# Side-chain changes in a nanobody against an EthD domain-containing protein

The target was an EthD domain-containing protein from Novosphingobium.

Target sequence: MIKSVSLLFRNPSLSPEEFRAYWEDVHAPLVKKLLPGLIHYCGSFPVPGADTSPHGEAIDCDGIVELGWPDMATMNRDMASPAFNTPEREASSARLMDISRTKVRIVEQVDVDLGG

Starting nanobody (VHH) sequence: QVQLVESGGGLVQAGGSLRLSCAASGRTDSIFVMGWFRQAPGKERDIVAAITLLSDEGYYADSVKGRFTISRDNAKNTVYLQMNSLKPEDTAVYYCNAGDAFGLGTNNPDSWGQGTQVTVSS

Predicted complex (target, then binder):
Amino acid sequence: MIKSVSLLFRNPSLSPEEFRAYWEDVHAPLVKKLLPGLIHYCGSFPVPGADTSPHGEAIDCDGIVELGWPDMATMNRDMASPAFNTPEREASSARLMDISRTKVRIVEQVDVDLGG
Amino acid sequence: QVQLVESGGGLVQAGGSLRLSCAASGRTDSIFVMGWFRQAPGKERDIVAAITLLSDEGYYADSVKGRFTISRDNAKNTVYLQMNSLKPEDTAVYYCNAGDAFGLGTNNPDSWGQGTQVTVSS
């Protein structure tokens, strides 16, 4: 599986709770509709009070979003498609996040069997 | 800041060909996708073709599929639009747009070039 892993920083106009709710209720449903090749889509949000970097630079993002495709060709077709590249989708992204701070990595997922 | 410069427009007779270029400069390391749009007089700016900088395969609007080919040269931070079998309805100002991993920047004025005129006479 080929994935886009994004560190998202909330739009300053949103509280953390508003950021998560907007992603869950508005943004993710829109993106899901516009990227028909996806086989994986999830968001991970910080657990309140569970800071994880007491001795180093904290990862201070407001969410981690993963989009997954079967292969590079399917990802590139979706990401270049006119259906995905619309003013509506772009406006939704800007309402949700501070795009200038966002960091993205394209990765290959390796699964470890947890069979025991 | 990204700067985009389109070139290669001009006057051509129907059935002819043109090749447009869009050279990106400045902060180009965040560019993931580039696209061509066109705007005829009195009409909205419509997508024509797009390509990610990780693929040799472009995406096309139905009206140009089979006639236009988008391509990229990452070493030059440049995308091209080869336009064949041109028709009068292809007459428009053609604009280049650059976007990041979240898609093209159509709502950002800084993500557009200044445009190049293509005129196809019958």
């Amino acid at each position: 599986m080929i994935k886009s892993v994004s560190l998202l920083f909330r739009n300053p106009s949103l509280s953390p709770e508003e950021f998560r709710a907007y992603w869950e209720d508005v943004h993710a449903p829109l993106v899901k509709k516009l990227l028909p090749g996806l086989i994986h889509y999830c968001g991970s949000f910080p657990v309140p009070g569970a800071d994880t970097s007491p001795h180093g630079e904290a990862i201070d993002c407001d969410g981690i979003v993963e989009l997954g495709w079967p292969d590079m060709a399917t990802m590139n077709r979706d990401m270049a498609s006119p259906a995905f590249n619309t003013p509506e989708r772009e406006a939704s992204s800007a309402r949700l996040m501070d795009i200038s701070r966002t960091k993205v990595r394209i990765v290959e997922q390796v699964d470890v069997d947890l069979g025991g | 800041q990204v700067q985009l410069v389109e070139s290669g427009g001009g006057l051509v007779q129907a059935g002819g060909s043109l090749r447009l270029s869009c050279a990106a400069s400045g902060r180009t390391d965040s560019i993931f996708v580039m696209g061509w749009f066109r705007q005829a007089p009195g009409k909205e700016r419509d997508i024509v073709a797009a390509i990610t900088l990780l693929s040799d395969e472009g995406y096309y609007a139905d009206s140009v599929k089979g006639r236009f080919t988008i391509s990229r040269d990452n070493a030059k931070n440049t995308v091209y639009l080869q336009m064949n079998s041109l028709k009068p309805e292809d007459t428009a100002v053609y604009y280049c747009n650059a976007g990041d991993a979240f898609g093209l920047g159509t709502n950002n004025p800084d993500s557009w070039g200044q445009g190049t005129q293509v005129t196809v006479s019958s």

All structures and outcomes here were predicted computationally, and none was checked by experiment.

## CDR2 and the target surface from Met72 to Pro82

The first variant carried p.Leu54Phe in the binder's CDR2 (numbering is sequential along each chain), where leucine had rested against target Met72. Predicted affinity was essentially unchanged, so the starting design remained the incumbent, the best design so far. Phenylalanine met the same methionine, and binder Phe32 gained a contact with target Ile106. One hydrophobic side chain apparently served as well as the other in this setting.

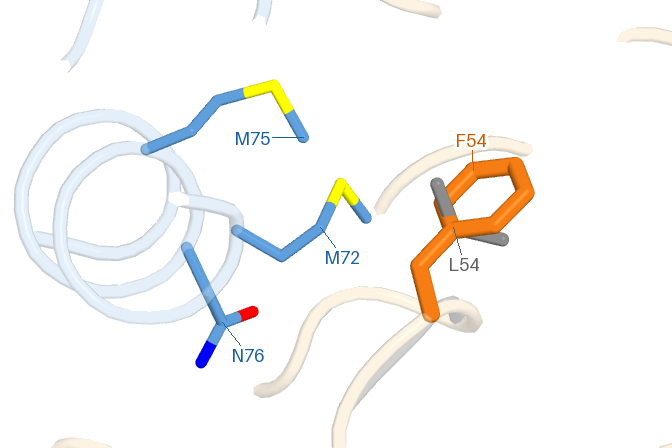
Close-up of p.Leu54Phe, with the old side chain in gray, the new one in orange, and target Met72, Met75 and Asn76 in blue. In every panel, a dashed line is a polar contact in that particular model; the text goes by what most predictions agree on, which may be fewer bonds.

The change p.Tyr59Lys replaced a CDR2 tyrosine that lay across target Ala80, Ser81 and Pro82. This variant ranked higher and became the incumbent. Lysine kept the contacts with Ala80 and Ser81 but gave up Pro82. Elsewhere, binder Leu54 gained a backbone hydrogen bond to target Asn76, and binder Glu57 came against target Arg77. The slimmer, more flexible side chain may have let the whole loop settle against the target helix.

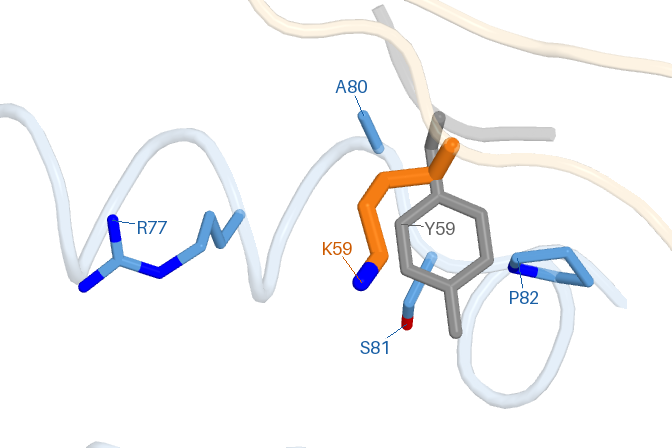
The change p.Tyr59Lys beside target Arg77, Ala80, Ser81 and Pro82.

With Lys59 carried forward, p.Thr52Arg altered a CDR2 threonine that hydrogen-bonded to target Asn76 and touched both it and Met79. Predicted affinity was far lower. The binder could no longer be placed reliably, so no new contacts could be assigned. A long, charged arginine probably did not fit where a short hydroxyl-bearing side chain had approached the helix closely.

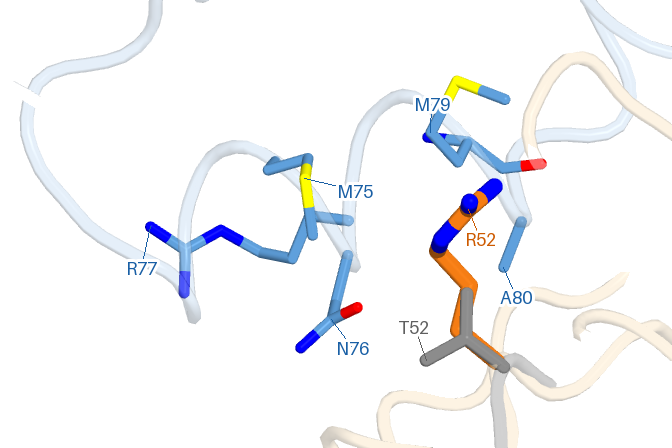
The p.Thr52Arg variant laid onto the earlier design's pose, near target Asn76, Met79 and Ala80.

## Polar and hydrophobic contacts across the three loops

In CDR3, p.Thr106Arg replaced a threonine that hydrogen-bonded to target Glu90 through both backbone and side chain. The change was computed to be strongly unfavorable, and it left the binding geometry uncertain. Although arginine can pair with glutamate, opposite charges apparently could not make up for the loss of threonine's short, well-positioned hydroxyl.

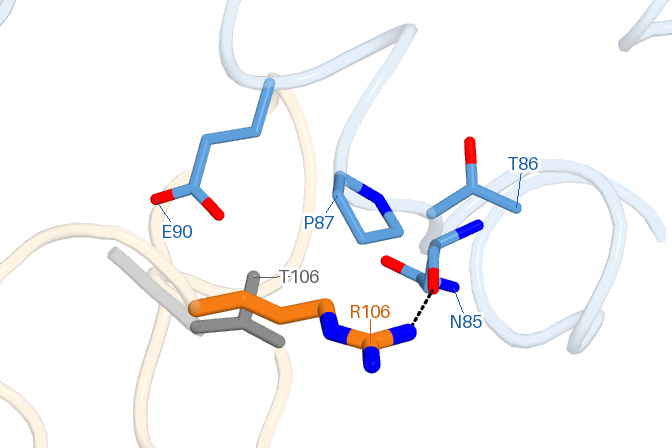
The site of p.Thr106Arg, with target Asn85, Thr86, Pro87 and Glu90.

Binder Glu57, in CDR2, formed a salt bridge with target Arg77, and p.Glu57Arg reversed its charge. The variant ranked far below the incumbent. No dependable pose emerged, but a likely explanation was that an attractive pair had become two positive charges facing each other.

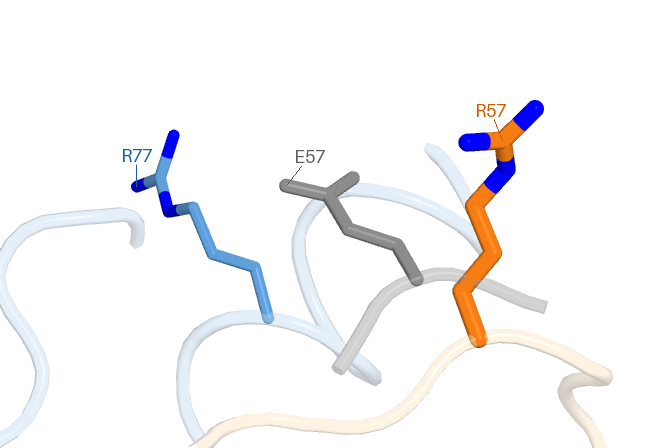
The change p.Glu57Arg next to target Arg77.

In CDR1, p.Phe32Leu exchanged an aromatic ring that sat against target Met75 and Met79 for a smaller hydrophobic group. The modelled interface deteriorated. Leucine kept no consistent contact with the target, suggesting that it lacked the reach and broad face with which phenylalanine met the two methionines.

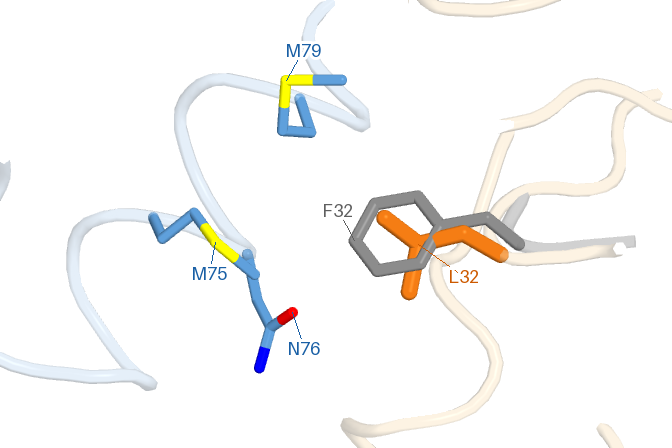
A view of p.Phe32Leu with target Met75, Asn76 and Met79.

The change p.Glu57Trp put a large, neutral ring system in place of the binder glutamate paired with target Arg77. Predicted affinity was lower. Tryptophan can stack against arginine, but here it found no lasting partner on the target. Together, the changes at this position suggested that losing the salt bridge was costly and that adding repulsion cost more.

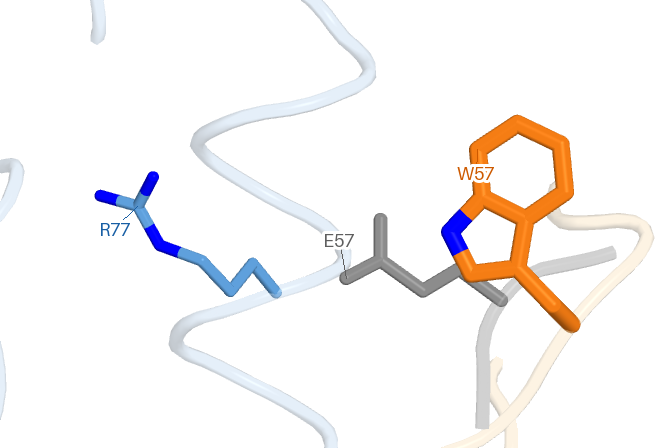
Target Arg77 alongside the binder change p.Glu57Trp.

Back in CDR3, p.Thr106Asn substituted an amide for the threonine side chain bonded to target Glu90. This variant ranked lower, and its position on the target was poorly defined. Asparagine can also donate hydrogen bonds, so polarity alone seemed insufficient. As with arginine, the missing feature was probably threonine's particular length and branched shape.

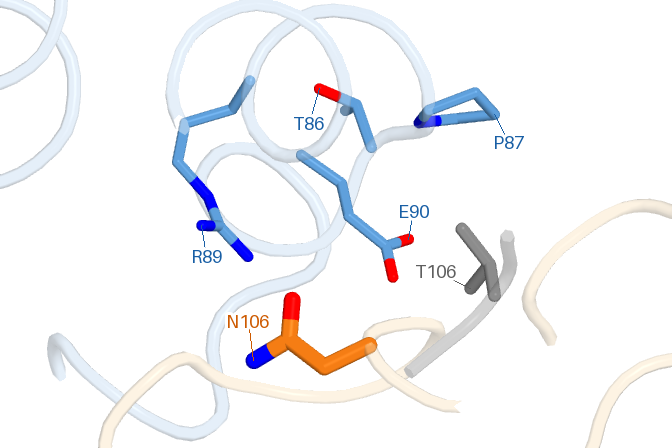
The p.Thr106Asn variant superimposed on the earlier design's pose, with target Thr86, Pro87, Arg89 and Glu90.

The neighboring binder residue, Asn107, leaned on target Glu90 and made a backbone hydrogen bond to it. The change p.Asn107Asp was computed to be unfavorable, and no trustworthy arrangement of the complex was found. Because aspartate is nearly the same shape as asparagine, the likeliest cause was its negative charge beside the target glutamate.

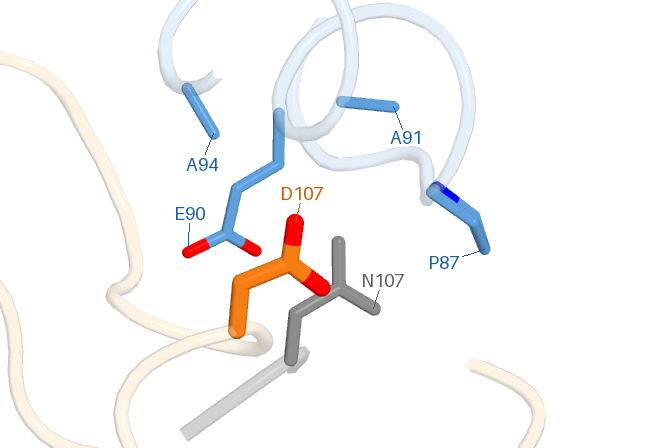
The change p.Asn107Asp among target Pro87, Glu90, Ala91 and Ala94.

In CDR2, p.Ala50Leu enlarged a residue whose methyl group touched target Ala80. Predicted affinity fell sharply. The model did not settle on a placement for the binder. Two alanines in contact allow their backbones to lie close together, and leucine probably needed more room than that spacing offered.

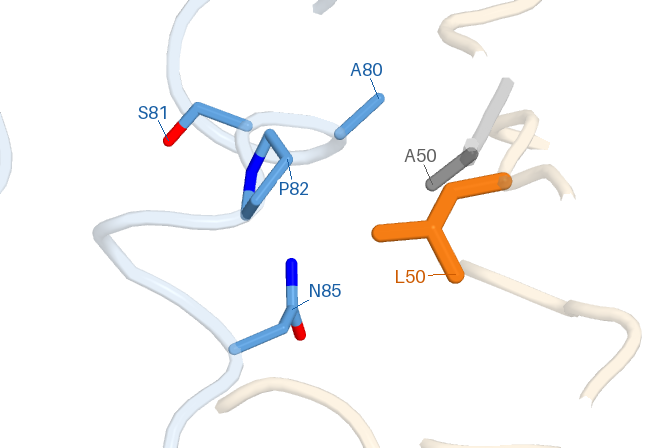
The site of p.Ala50Leu, with target Ala80, Ser81, Pro82 and Asn85.

The change p.Phe32Trp expanded the CDR1 ring that contacted target Met75 and Met79. The variant ranked below the incumbent. Tryptophan lay against target Val104 and Ile106, on a strand, instead of the helical methionines. Both a smaller and a larger residue had now lost those methionines, which suggested that phenylalanine matched the space beside them.

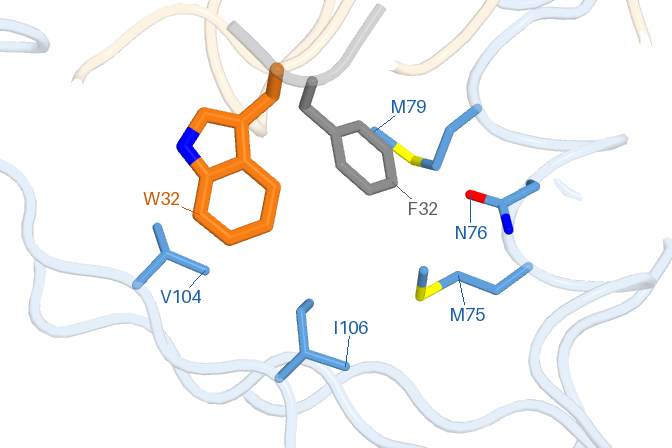
A view of p.Phe32Trp with target Met75, Met79, Val104 and Ile106.

Binder Gly103, in CDR3, only grazed target Met79, Phe84, Asn85 and Arg89, and p.Gly103Val gave it a branched side chain. The modelled interface deteriorated severely, leaving no credible pose to inspect. Valine may have crowded the target, or the loop may have needed a backbone conformation that only glycine adopts easily. Sparse contacts did not mean there was room to build.

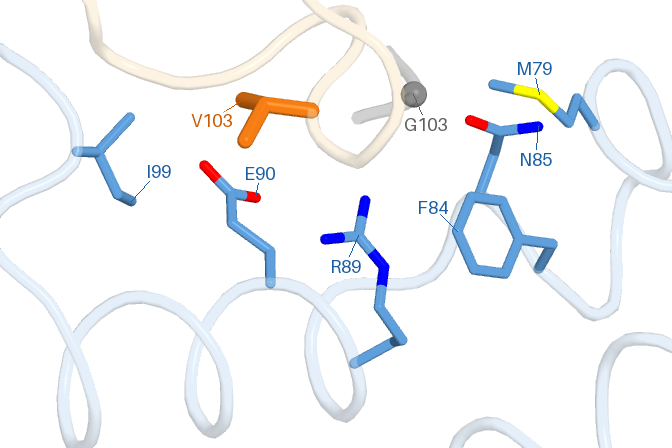
The change p.Gly103Val near target Met79, Phe84, Asn85 and Arg89.

With p.Asn107Glu, a longer, acidic side chain replaced the CDR3 asparagine that touched target Glu90. Predicted affinity was lower than the incumbent's. The contact and backbone hydrogen bond to Glu90 survived, but two negative charges now sat close together, and the salt bridge between binder Glu57 and target Arg77 was lost. Repulsion from Glu90 would account for both acidic variants at this position.

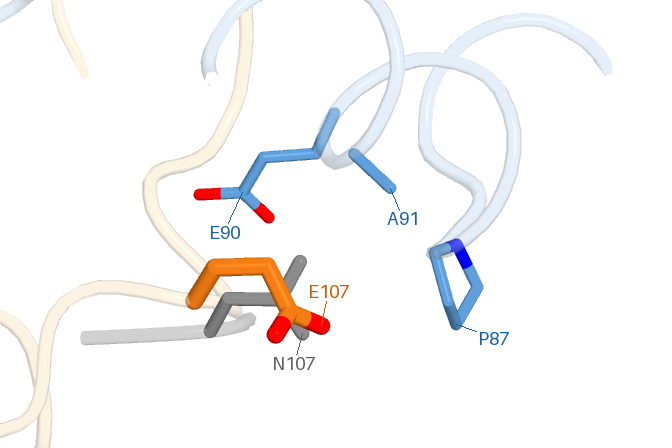
Target Pro87, Glu90 and Ala91 around the binder change p.Asn107Glu.

## CDR2 around target Asn76

The change p.Thr52Pro removed the binder threonine that hydrogen-bonded to target Asn76 and also contacted Met79. It was computed to be highly unfavorable. How this variant would sit on the target remained unresolved. Proline has neither a hydroxyl nor a backbone NH, and it restricts the chain. Like arginine, it probably could not reproduce threonine's close polar fit.

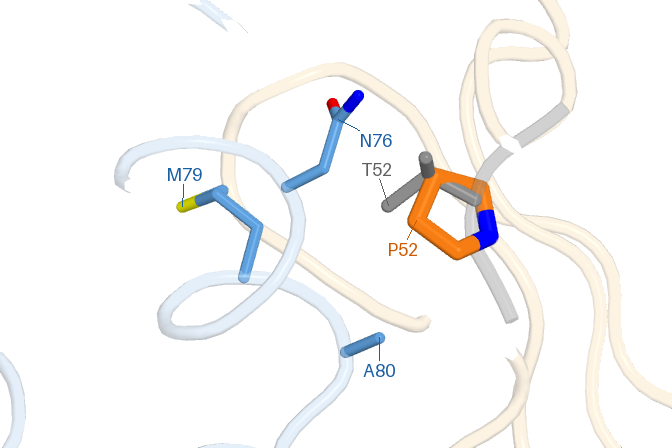
The site of p.Thr52Pro, with target Asn76, Met79 and Ala80.

Next, p.Leu54Phe was made on the incumbent carrying Lys59, in which binder Leu54 touched target Met72 and formed a backbone hydrogen bond to Asn76. Predicted affinity was higher, and this variant became the incumbent. Phenylalanine kept both interactions and added none, so the contacts did not explain the gain. The same change had been neutral with Tyr59, so its effect may have depended on how the rest of CDR2 was seated.

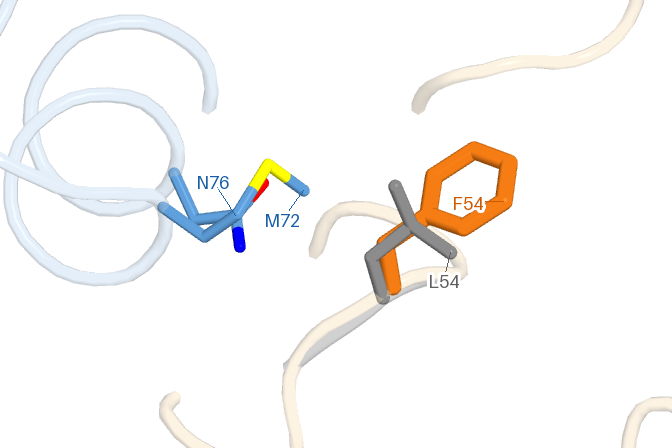
The change p.Leu54Phe beside target Met72 and Asn76.

With Phe54 and Lys59 retained, p.Ser55Asn lengthened a small CDR2 residue that rested on target Asn76. The variant ranked lower. Asparagine still touched Asn76, and the contacts offered no clear cause, although the larger amide may have fitted less comfortably against the helix.

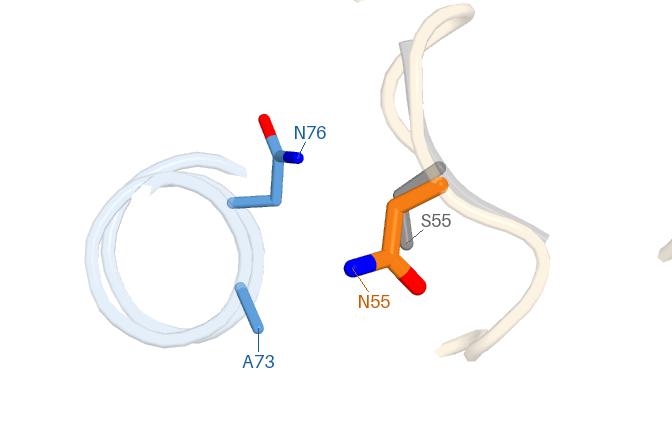
A view of p.Ser55Asn with target Ala73 and Asn76.

The change p.Ser55Leu placed a hydrophobic side chain at that same serine, next to target Asn76. The modelled interface deteriorated greatly. Leucine reached target Ala73 as well as Asn76, but the backbone hydrogen bond from binder Phe54 to Asn76 disappeared. Extra bulk probably displaced the loop, a reading that also fitted the milder loss with asparagine.

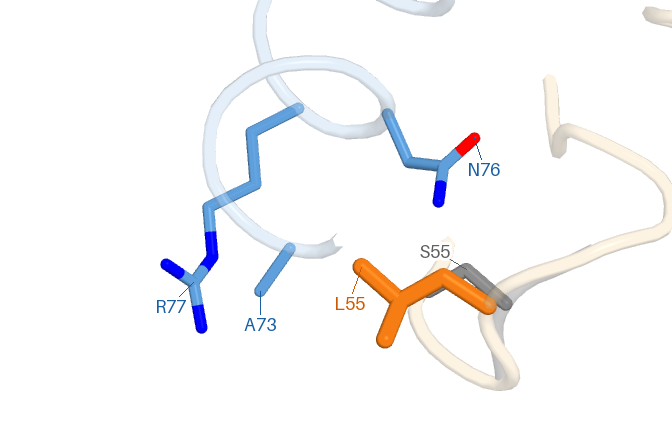
The change p.Ser55Leu near target Ala73, Asn76 and Arg77.

## CDR3 and the target strands

In CDR3, p.Ala101Phe replaced an alanine whose only partner was target Val104. The change was computed to be favorable, and the variant became the incumbent. The ring kept Val104 and extended to target Ser4, Trp69, Met79 and Ile106, spanning strand and helix residues. It probably filled a largely hydrophobic hollow that a methyl group had left open.

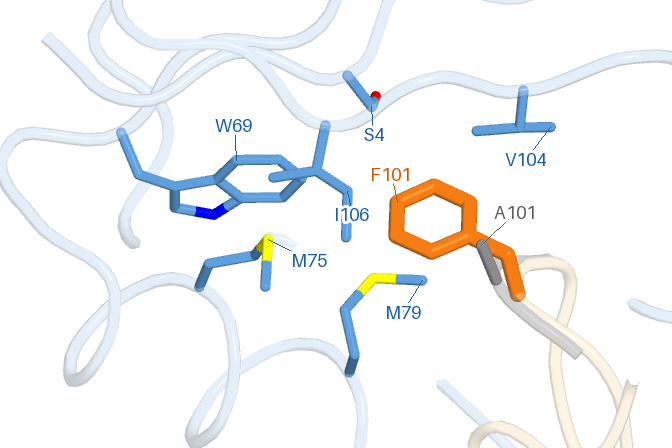
The change p.Ala101Phe among target Ser4, Trp69, Met79, Val104 and Ile106.

## The interface as a whole

The best design combined p.Leu54Phe, p.Tyr59Lys and p.Ala101Phe. It ranked far higher than the starting nanobody, and its interface was predicted with confidence.

Final sequence: QVQLVESGGGLVQAGGSLRLSCAASGRTDSIFVMGWFRQAPGKERDIVAAITLFSDEGKYADSVKGRFTISRDNAKNTVYLQMNSLKPEDTAVYYCNAGDFFGLGTNNPDSWGQGTQVTVSS

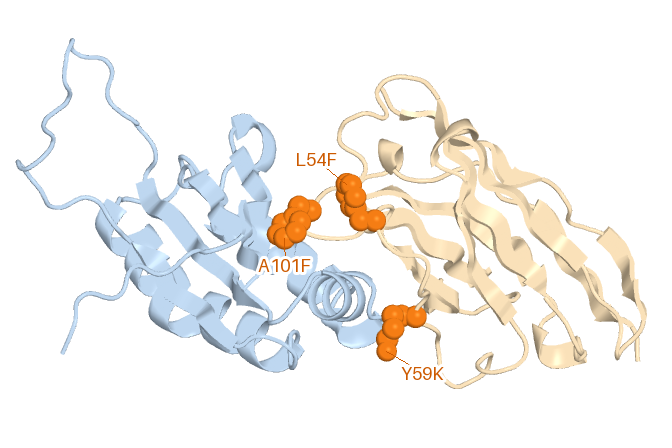
The final complex, with the target in pale blue, the binder in pale orange, and side chains that differ from the start as orange spheres.

The predictions favored aromatic side chains against the target's hydrophobic surface. Binder Phe32 covered target Met75 and Met79, where neither leucine nor tryptophan could stand in for it, and binder Phe101 bridged helix and strands. Binder Phe102, which was never varied, lay against target Leu8, Met97, Thr102 and Val104. Also untested were binder Ile47, on target Pro82, and binder Leu104, on target Asn85.

In CDR2, the predictions favored small residues close to the target helix: binder Ala50 against target Ala80, and binder Thr52 and Ser55 against target Asn76. They also favored an acidic residue at binder position 57 to pair with target Arg77, and lysine over tyrosine at position 59. Phenylalanine at position 54 ranked higher only with Lys59 present, and in the final model it kept its backbone hydrogen bond to target Asn76 but not its contact with Met72.

In CDR3, the predictions favored keeping Gly103, along with the neutral, polar Thr106 and Asn107 that hydrogen-bonded to target Glu90. They disfavored added bulk at binder positions 50, 55 and 103, the replacements tried for Thr52 and Thr106, and like charges placed opposite target Arg77 or Glu90.